# Tuning a helical minibinder against a DUF2913 family protein

The starting design was a 67-residue minibinder with three helices, set against a largely helical surface of a DUF2913 family protein from *Enterobacter bugandensis*. All structures and binding effects described here were computed, not measured.

Target sequence: MRPRSTCACPPGWHSPTPWAENLFLTRWLAIAQKQKRFPRCVAPDIALLLERGRSLGPAAGLRQKFDYLWRSCSGDIAAQSDLFRMTYATEVLKNDVWGSRVVSAKAWATGEVPDFVQENGFWVEKEALNTAFTVEGTLQSPVPFRVKGDIASFIRMMANYGVQASVTDSTSQYHTVMLKPGTGDR

Starting design: MKKKIIKILKKRVIFYIELGFPLKENTLSKKDIEKAKMKKKKIKKLIKSGNEKFIRLFSFLIYRLFL

In silico complex, binder last:
Amino acid sequence: MRPRSTCACPPGWHSPTPWAENLFLTRWLAIAQKQKRFPRCVAPDIALLLERGRSLGPAAGLRQKFDYLWRSCSGDIAAQSDLFRMTYATEVLKNDVWGSRVVSAKAWATGEVPDFVQENGFWVEKEALNTAFTVEGTLQSPVPFRVKGDIASFIRMMANYGVQASVTDSTSQYHTVMLKPGTGDR
Amino acid sequence: MKKKIIKILKKRVIFYIELGFPLKENTLSKKDIEKAKMKKKKIKKLIKSGNEKFIRLFSFLIYRLFL
């Protein structure tokens, strides 16, 4: 039996406040957890969401994050966020025999090229990737990628999905390609 | 054994889709709720069909939003 939304949210009392929305979400999750409604593999997700929603309240951003995922499920690729379109482009490259890596700041600082089996590869530093996008997935600051191999195809693939990319630096081992925020209509 | 990982990812994606529906049910008109129900059915069918690219994409987006 699924949790009933009508039990957790007062009907007809106008738009809920951020606190009321967060209470609704945490109550819904707590009921689902107690009833063991979802597979065991989801239990850590439920526990994490509950902990964040209870400790941070609306600052946890649960409503916004779930709205984002809902919108992402149904839109045309061109209408999706910068994060979605960039992620989709990188998945296309990986299916076209490109290596990919998300590396630590320490590894990034060394300048070391990851040990790719593939001739073409790209990598990005984890925190740069995580902080460049808003909660809604809008790219708000440039994010550097390092690229080995066919850089023209990398840039073209990003452009195909509306992601601006340009080479800013090159060494004998790789190119640094900056993925840049758009003009703002997004 | 990558099939086991994909099965887990499918279950996670389905959970987050289910979590988003009660929010929509509480904020949308009756007409828009019916549209959302139809959309939920289409998305769940896509996940069940095993579209691996879709599953990996949404698993990464979920990871990004949590961490």

On binder helix 1, Phe15 sat in a hydrophobic target pocket, while Arg12 and Lys24 formed salt bridges with target Asp45 and Asp67. Helices 1 and 2 converged on target Trp70. Helix 3 laid Leu57, Phe58 and Leu61 around target Phe84.

Each mutant was compared with its parent, the best design up to that point, and only favorable mutants were carried forward.

## K11N

Lys11, on binder helix 1, rested against target Pro39 and Cys41. Replacing it with asparagine was computed to be unfavorable. Asn11 kept both neighbors, but helix 1 lost contacts elsewhere with target Leu29 and Phe66, so the longer lysine may have helped seat the helix.

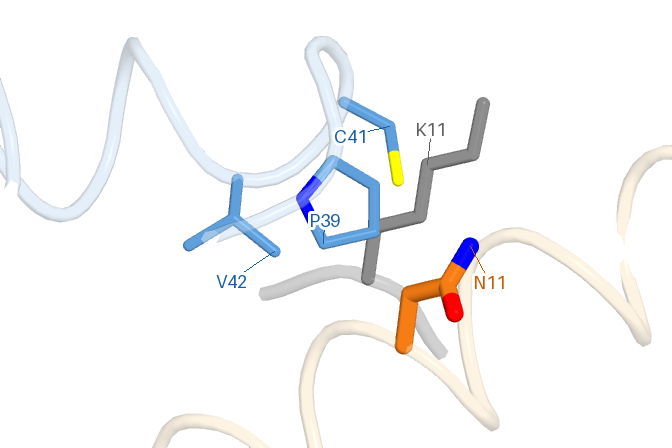
K11N beside target Pro39, Cys41 and Val42, with the old side chain gray, the new one orange and target residues blue. These views use one predicted model apiece and draw its polar contacts as dashes; the description keeps to bonds found in a majority of the models.

## F21L

Leucine replaced binder Phe21, whose ring lay against target Trp70. Predicted affinity fell sharply. Leu21 found no lasting contact, and binder Tyr16 traded target Leu49 and Phe66 for Cys73. Hydrophobicity alone seemed insufficient, perhaps because tryptophan packs better against another broad ring.

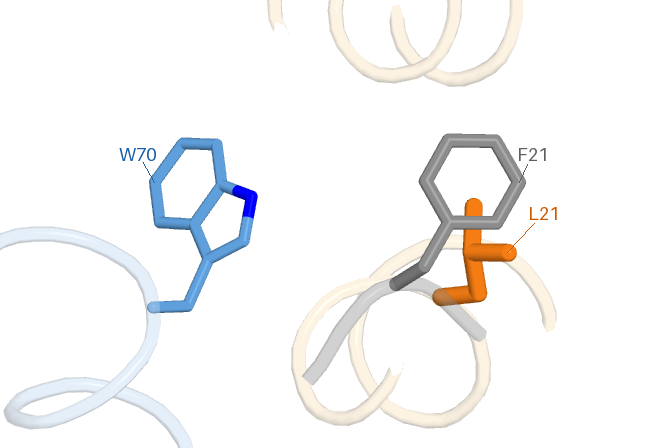
F21L next to target Trp70.

## F15Y

This mutation added a hydroxyl to binder Phe15, which nestled among target Leu29, Phe38, Val42, Ile46 and Leu49. It was computed to be strongly unfavorable, and the binder could no longer be placed reliably. Burying a hydroxyl among nonpolar side chains probably cost hydrogen bonds to water that the pocket could not replace.

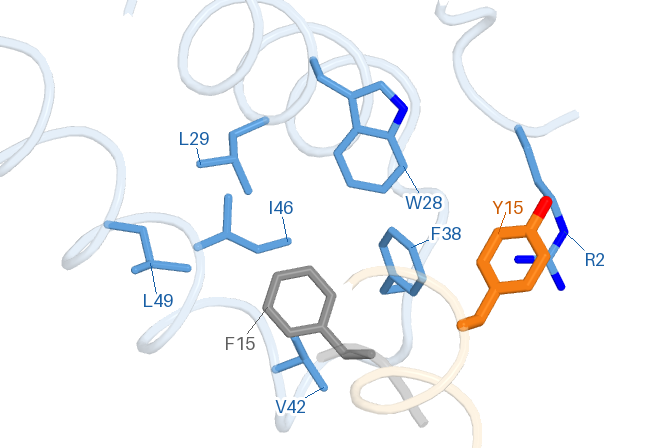
F15Y laid onto the parent's pose, among target Leu29, Phe38, Val42, Ile46 and Leu49.

## E18H

Glu18, on binder helix 1, leaned on target Phe38 and was changed to histidine. A large fall in predicted affinity followed, leaving no dependable model of the complex. The negative charge may have mattered, since target Arg37 adjoins Phe38.

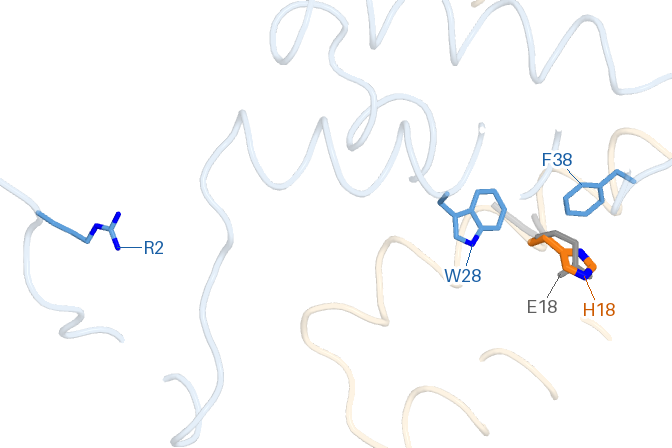
E18H with target Arg2, Trp28 and Phe38.

## G20R/P22D/A36F

Binder Gly20 and Ala36, which only grazed target Trp70, became arginine and phenylalanine, while Pro22, against target Phe24 and Trp28, became aspartate. Together they were computed to be highly unfavorable, and the binding mode became uncertain. Crowding near Trp70 or a charge beside aromatic rings could have been responsible, but these effects were not separated.

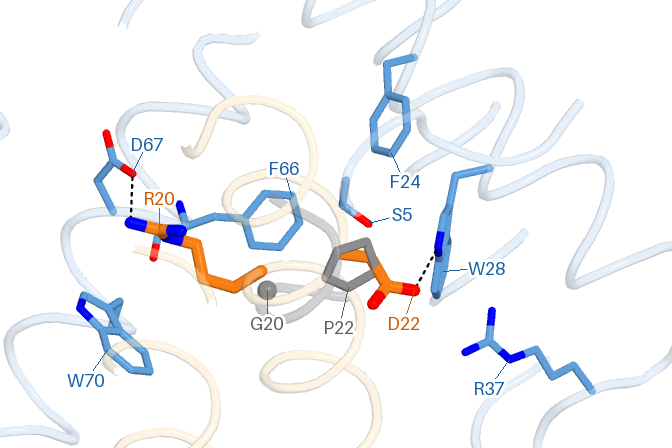
P22D and G20R amid target Phe24, Trp28, Phe66 and Trp70.

## E18P

Proline took the place of binder Glu18, the neighbor of target Phe38. Predicted affinity fell steeply, and no trustworthy arrangement emerged. Like histidine, proline removed the negative charge. Lacking a backbone amide hydrogen, it may also have distorted helix 1.

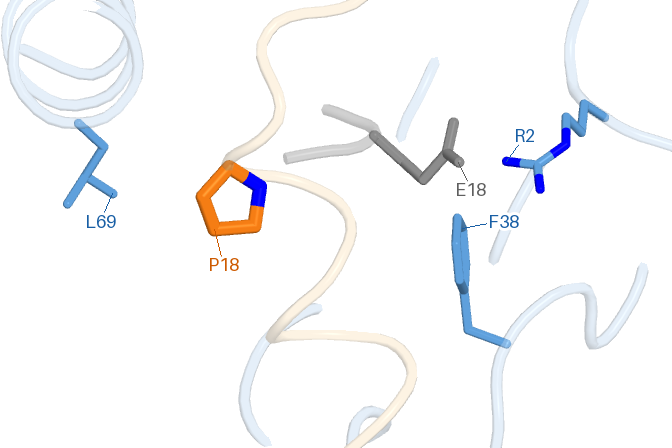
E18P overlaid on the parent's pose, with target Arg2, Phe38 and Leu69.

## N26Y

Asn26, late in binder helix 1, touched target Phe24 and was changed to tyrosine. Predicted affinity rose, and this mutant became the parent. Tyr26 reached Cys9, Trp13 and Pro16 near the target's N terminus, where its ring probably covered nonpolar surface that asparagine could not.

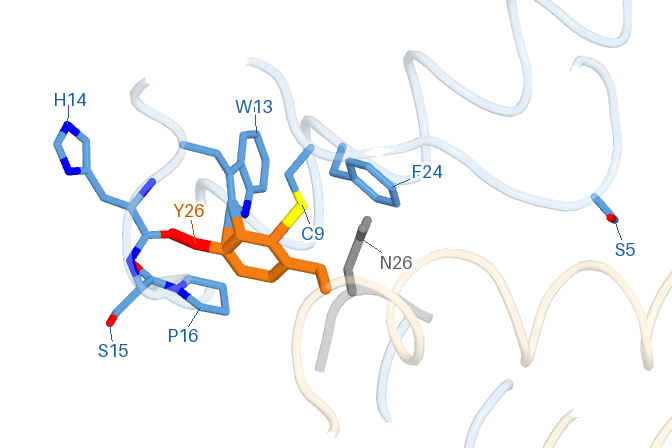
N26Y with target Cys9, Trp13, Pro16 and Phe24.

## K11E

Glutamate reversed the charge of binder Lys11, beside target Pro39 and Cys41. The swap was computed to be unfavorable. Glu11 touched the same residues, so contacts did not explain the result, although both replacements at this position had removed a positive charge.

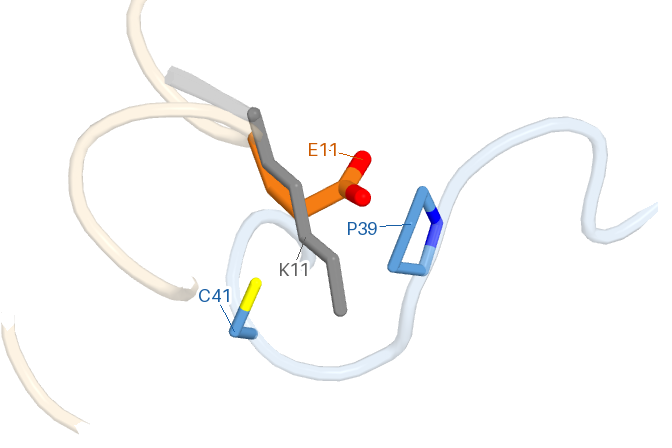
K11E alongside target Pro39 and Cys41.

## F21Q/P22I/E25D

These mutations altered binder Phe21, against target Trp70; Pro22, against target Phe24 and Trp28; and Glu25, which just brushed target Thr6. Predicted affinity fell far below the parent's, with no reliable placement. Losing the Phe21 ring was a plausible cause, given F21L, but the other mutations may have contributed.

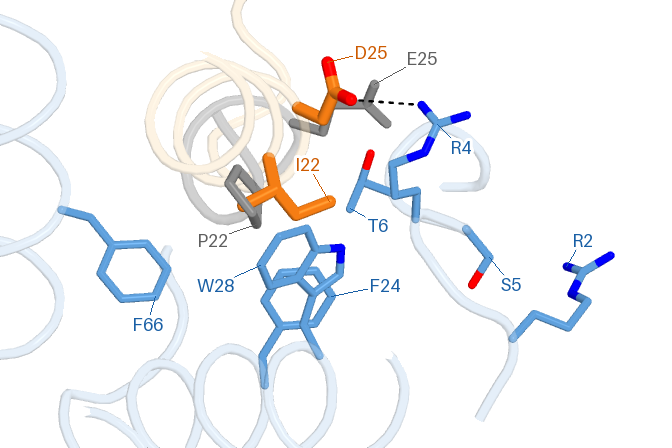
P22I and E25D near target Thr6, Phe24 and Trp28.

## I17M/E18H/K37R

Before these mutations, binder Ile17 touched target Trp70 and Cys73, Glu18 touched target Phe38, and Lys37 on helix 2 had no consistent partner. The combination was computed to be very unfavorable and left the interface unresolved. E18H had been damaging alone in the earlier parent, so this said little about the other two.

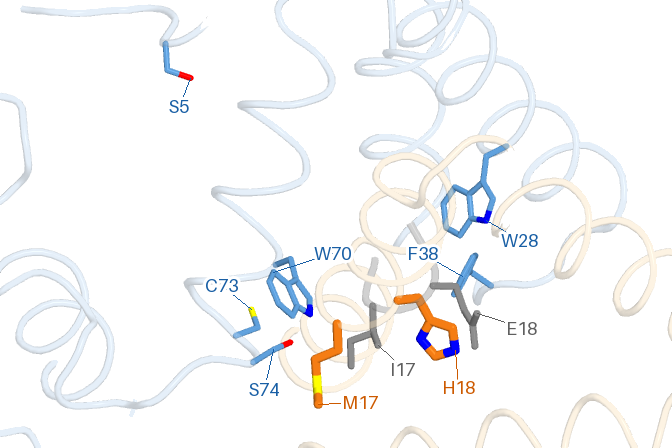
E18H and I17M with target Phe38, Trp70 and Cys73.

## F21G

Glycine removed the side chain that binder Phe21 presented to target Trp70. Predicted affinity fell heavily, and the binder's position became doubtful. This again suggested a need for the ring, though glycine's flexibility could also have loosened the helix.

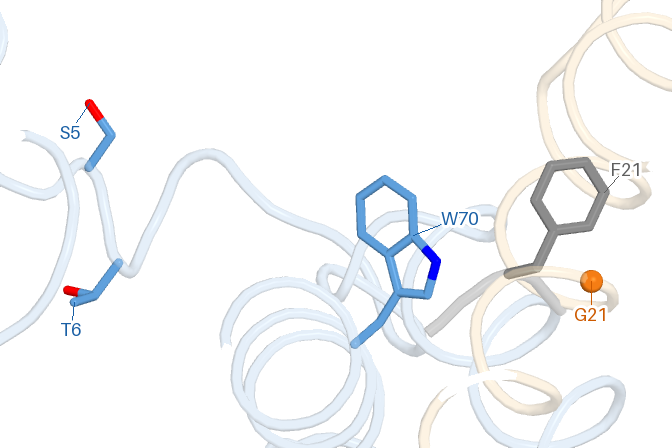
F21G with target Ser5, Thr6 and Trp70.

## I17F

Binder Ile17, tucked against target Trp70 and Cys73, was enlarged to phenylalanine. The computed effect was strongly unfavorable, with no convincing complex to inspect. The space beside Trp70 may have been too tight for a ring at this position.

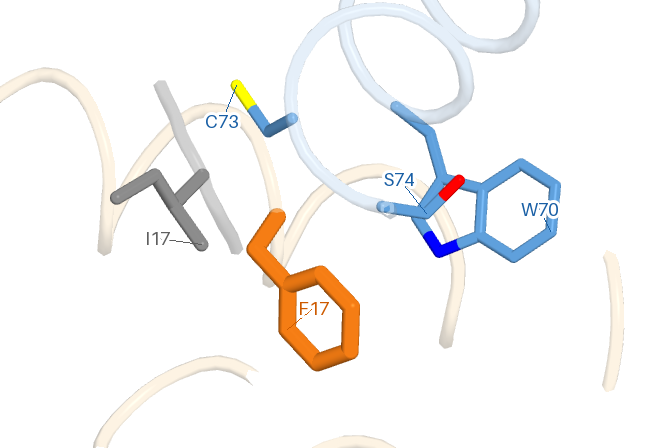
I17F beside target Trp70, Cys73 and Ser74.

## F60Y

On binder helix 3, Phe60 contacted target Thr87 and was changed to tyrosine. Predicted affinity fell. Tyr60 still met Thr87, and binder Leu28 even gained a backbone hydrogen bond to target Gly12, so the contacts offered no clear explanation.

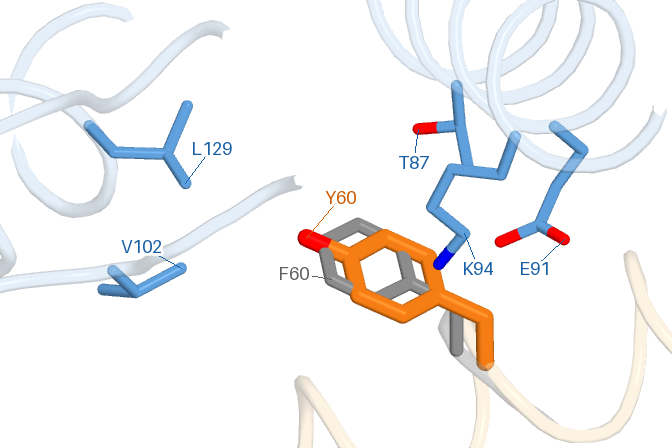
F60Y among target Thr87, Glu91, Val102 and Leu129.

## K39Y

Tyrosine replaced Lys39 on binder helix 2, which lay along target Trp70 and Ser74. This was computed to be highly unfavorable. Tyr39 left Trp70 for target Cys73, Ser74 and Gly75, hydrogen bonding to the Gly75 backbone, while helix 1 lost contacts with target Leu29 and Leu49. The local gain apparently came at the expense of hydrophobic packing elsewhere.

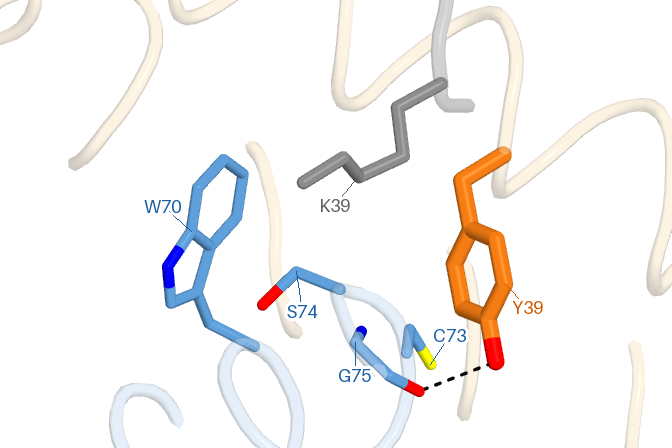
K39Y with target Trp70, Cys73, Ser74 and Gly75.

## L19V/S29P/K40Y

This mutant changed binder Leu19, against target Trp28, Leu29 and Phe66; Ser29, a loop residue without a stable partner; and Lys40, against target Trp70. Predicted affinity rose, and all three mutations joined N26Y in the parent.

Val19 kept leucine's neighbors, Pro29 met target Trp13, and Tyr40 stayed on Trp70. Meanwhile, binder Tyr26 let go of target Cys9 and Trp13. Proline may have stiffened the loop and tyrosine may have improved aromatic packing, but no single mutation could be credited.

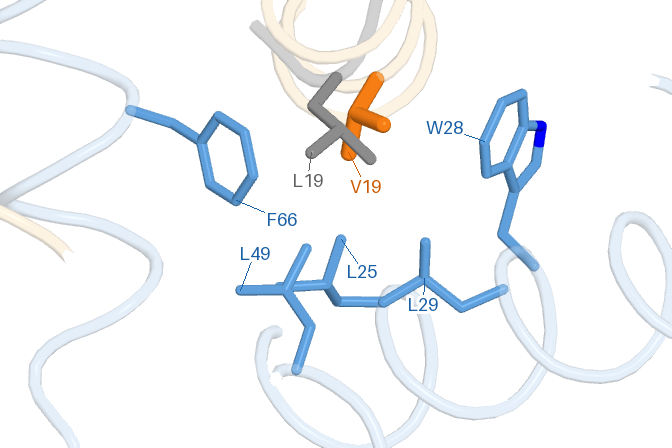
L19V among target Leu25, Trp28, Leu29 and Phe66.

## R64I

Arg64, near the end of binder helix 3, touched target Leu129 and hydrogen bonded to target Asn130. Changing it to isoleucine was computed to be favorable, giving a new parent. Ile64 gave up the hydrogen bond and fitted against target Leu83, Lys126 and Leu129, a patch that probably suited a compact hydrophobe better than a charge. Elsewhere, binder Glu18 gained a salt bridge to target Arg37, and binder Lys39 a hydrogen bond to target Ser74.

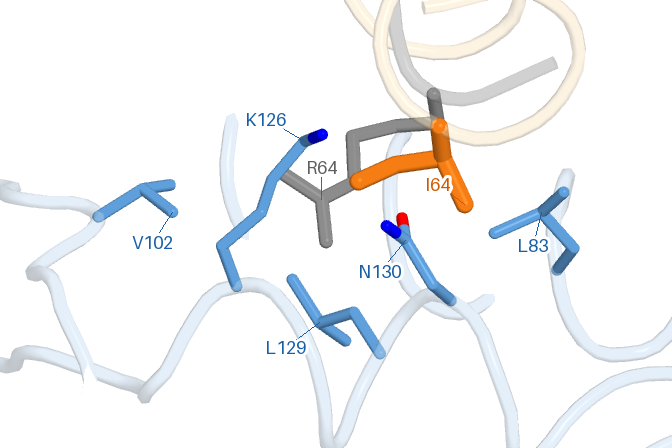
R64I with target Leu83, Lys126, Leu129 and Asn130.

## L28M/F60V/L61F

The residues changed here were binder Leu28, in a loop without persistent contacts; Phe60, now against target Thr87, Val102 and Leu129; and Leu61, against target Tyr68, Leu83 and Phe84. Predicted affinity fell by a wide margin. Val60 retained only Thr87, Phe61 exchanged Leu83 for Thr87, and binder Lys39 lost its hydrogen bonds to the target. Shrinking one side chain while enlarging its neighbor may have unsettled helix 3, though individual contributions remained unknown.

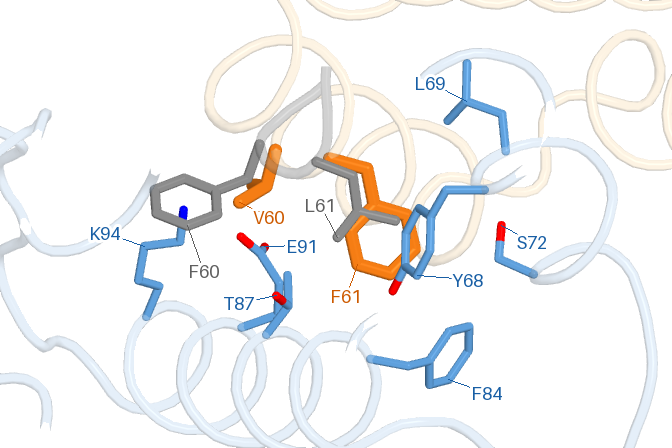
L61F and F60V with target Tyr68, Phe84 and Thr87.

## The design carrying L19V/N26Y/S29P/K40Y/R64I

The best design was the parent obtained with R64I. Its predicted affinity was far above that of the start, and its interface was modelled with confidence.

Final design: MKKKIIKILKKRVIFYIEVGFPLKEYTLPKKDIEKAKMKYKKIKKLIKSGNEKFIRLFSFLIYILFL

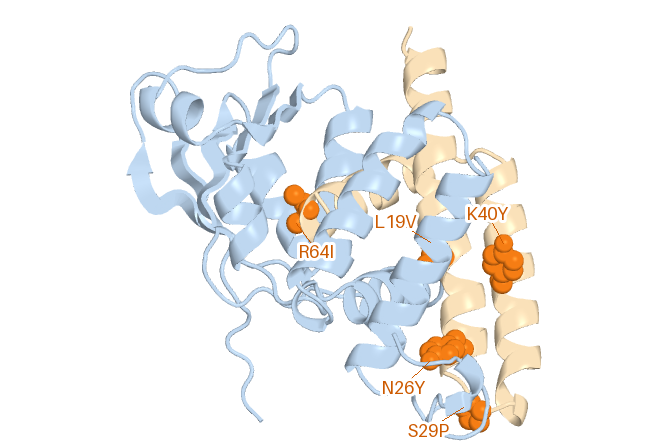
The whole final complex, with the target pale blue, the binder pale orange and side chains differing from the start as orange spheres.

## What this target wants from a binder

On helix 1, the predictions favored phenylalanine at position 15 for the nonpolar pocket and at 21 for target Trp70. Around these, they preferred Lys11, Ile17 and Glu18, the last able to pair with target Arg37. Binder Arg12 and Lys24 kept their salt bridges but were never varied.

Farther along, the models favored Tyr26 near target Pro16, a flexible Lys39 beside target Trp70 and Ser74, and Val19, Pro29 and Tyr40 as a set. On helix 3 they favored hydrophobic side chains, with Phe60 and Leu61 retained and Ile64 added between target Leu83 and Leu129.

The predictions argued against adding a hydroxyl at binder position 15 or 60, removing the ring at 21, introducing one at 17 or 39, and giving up the charged residues at 11 and 18.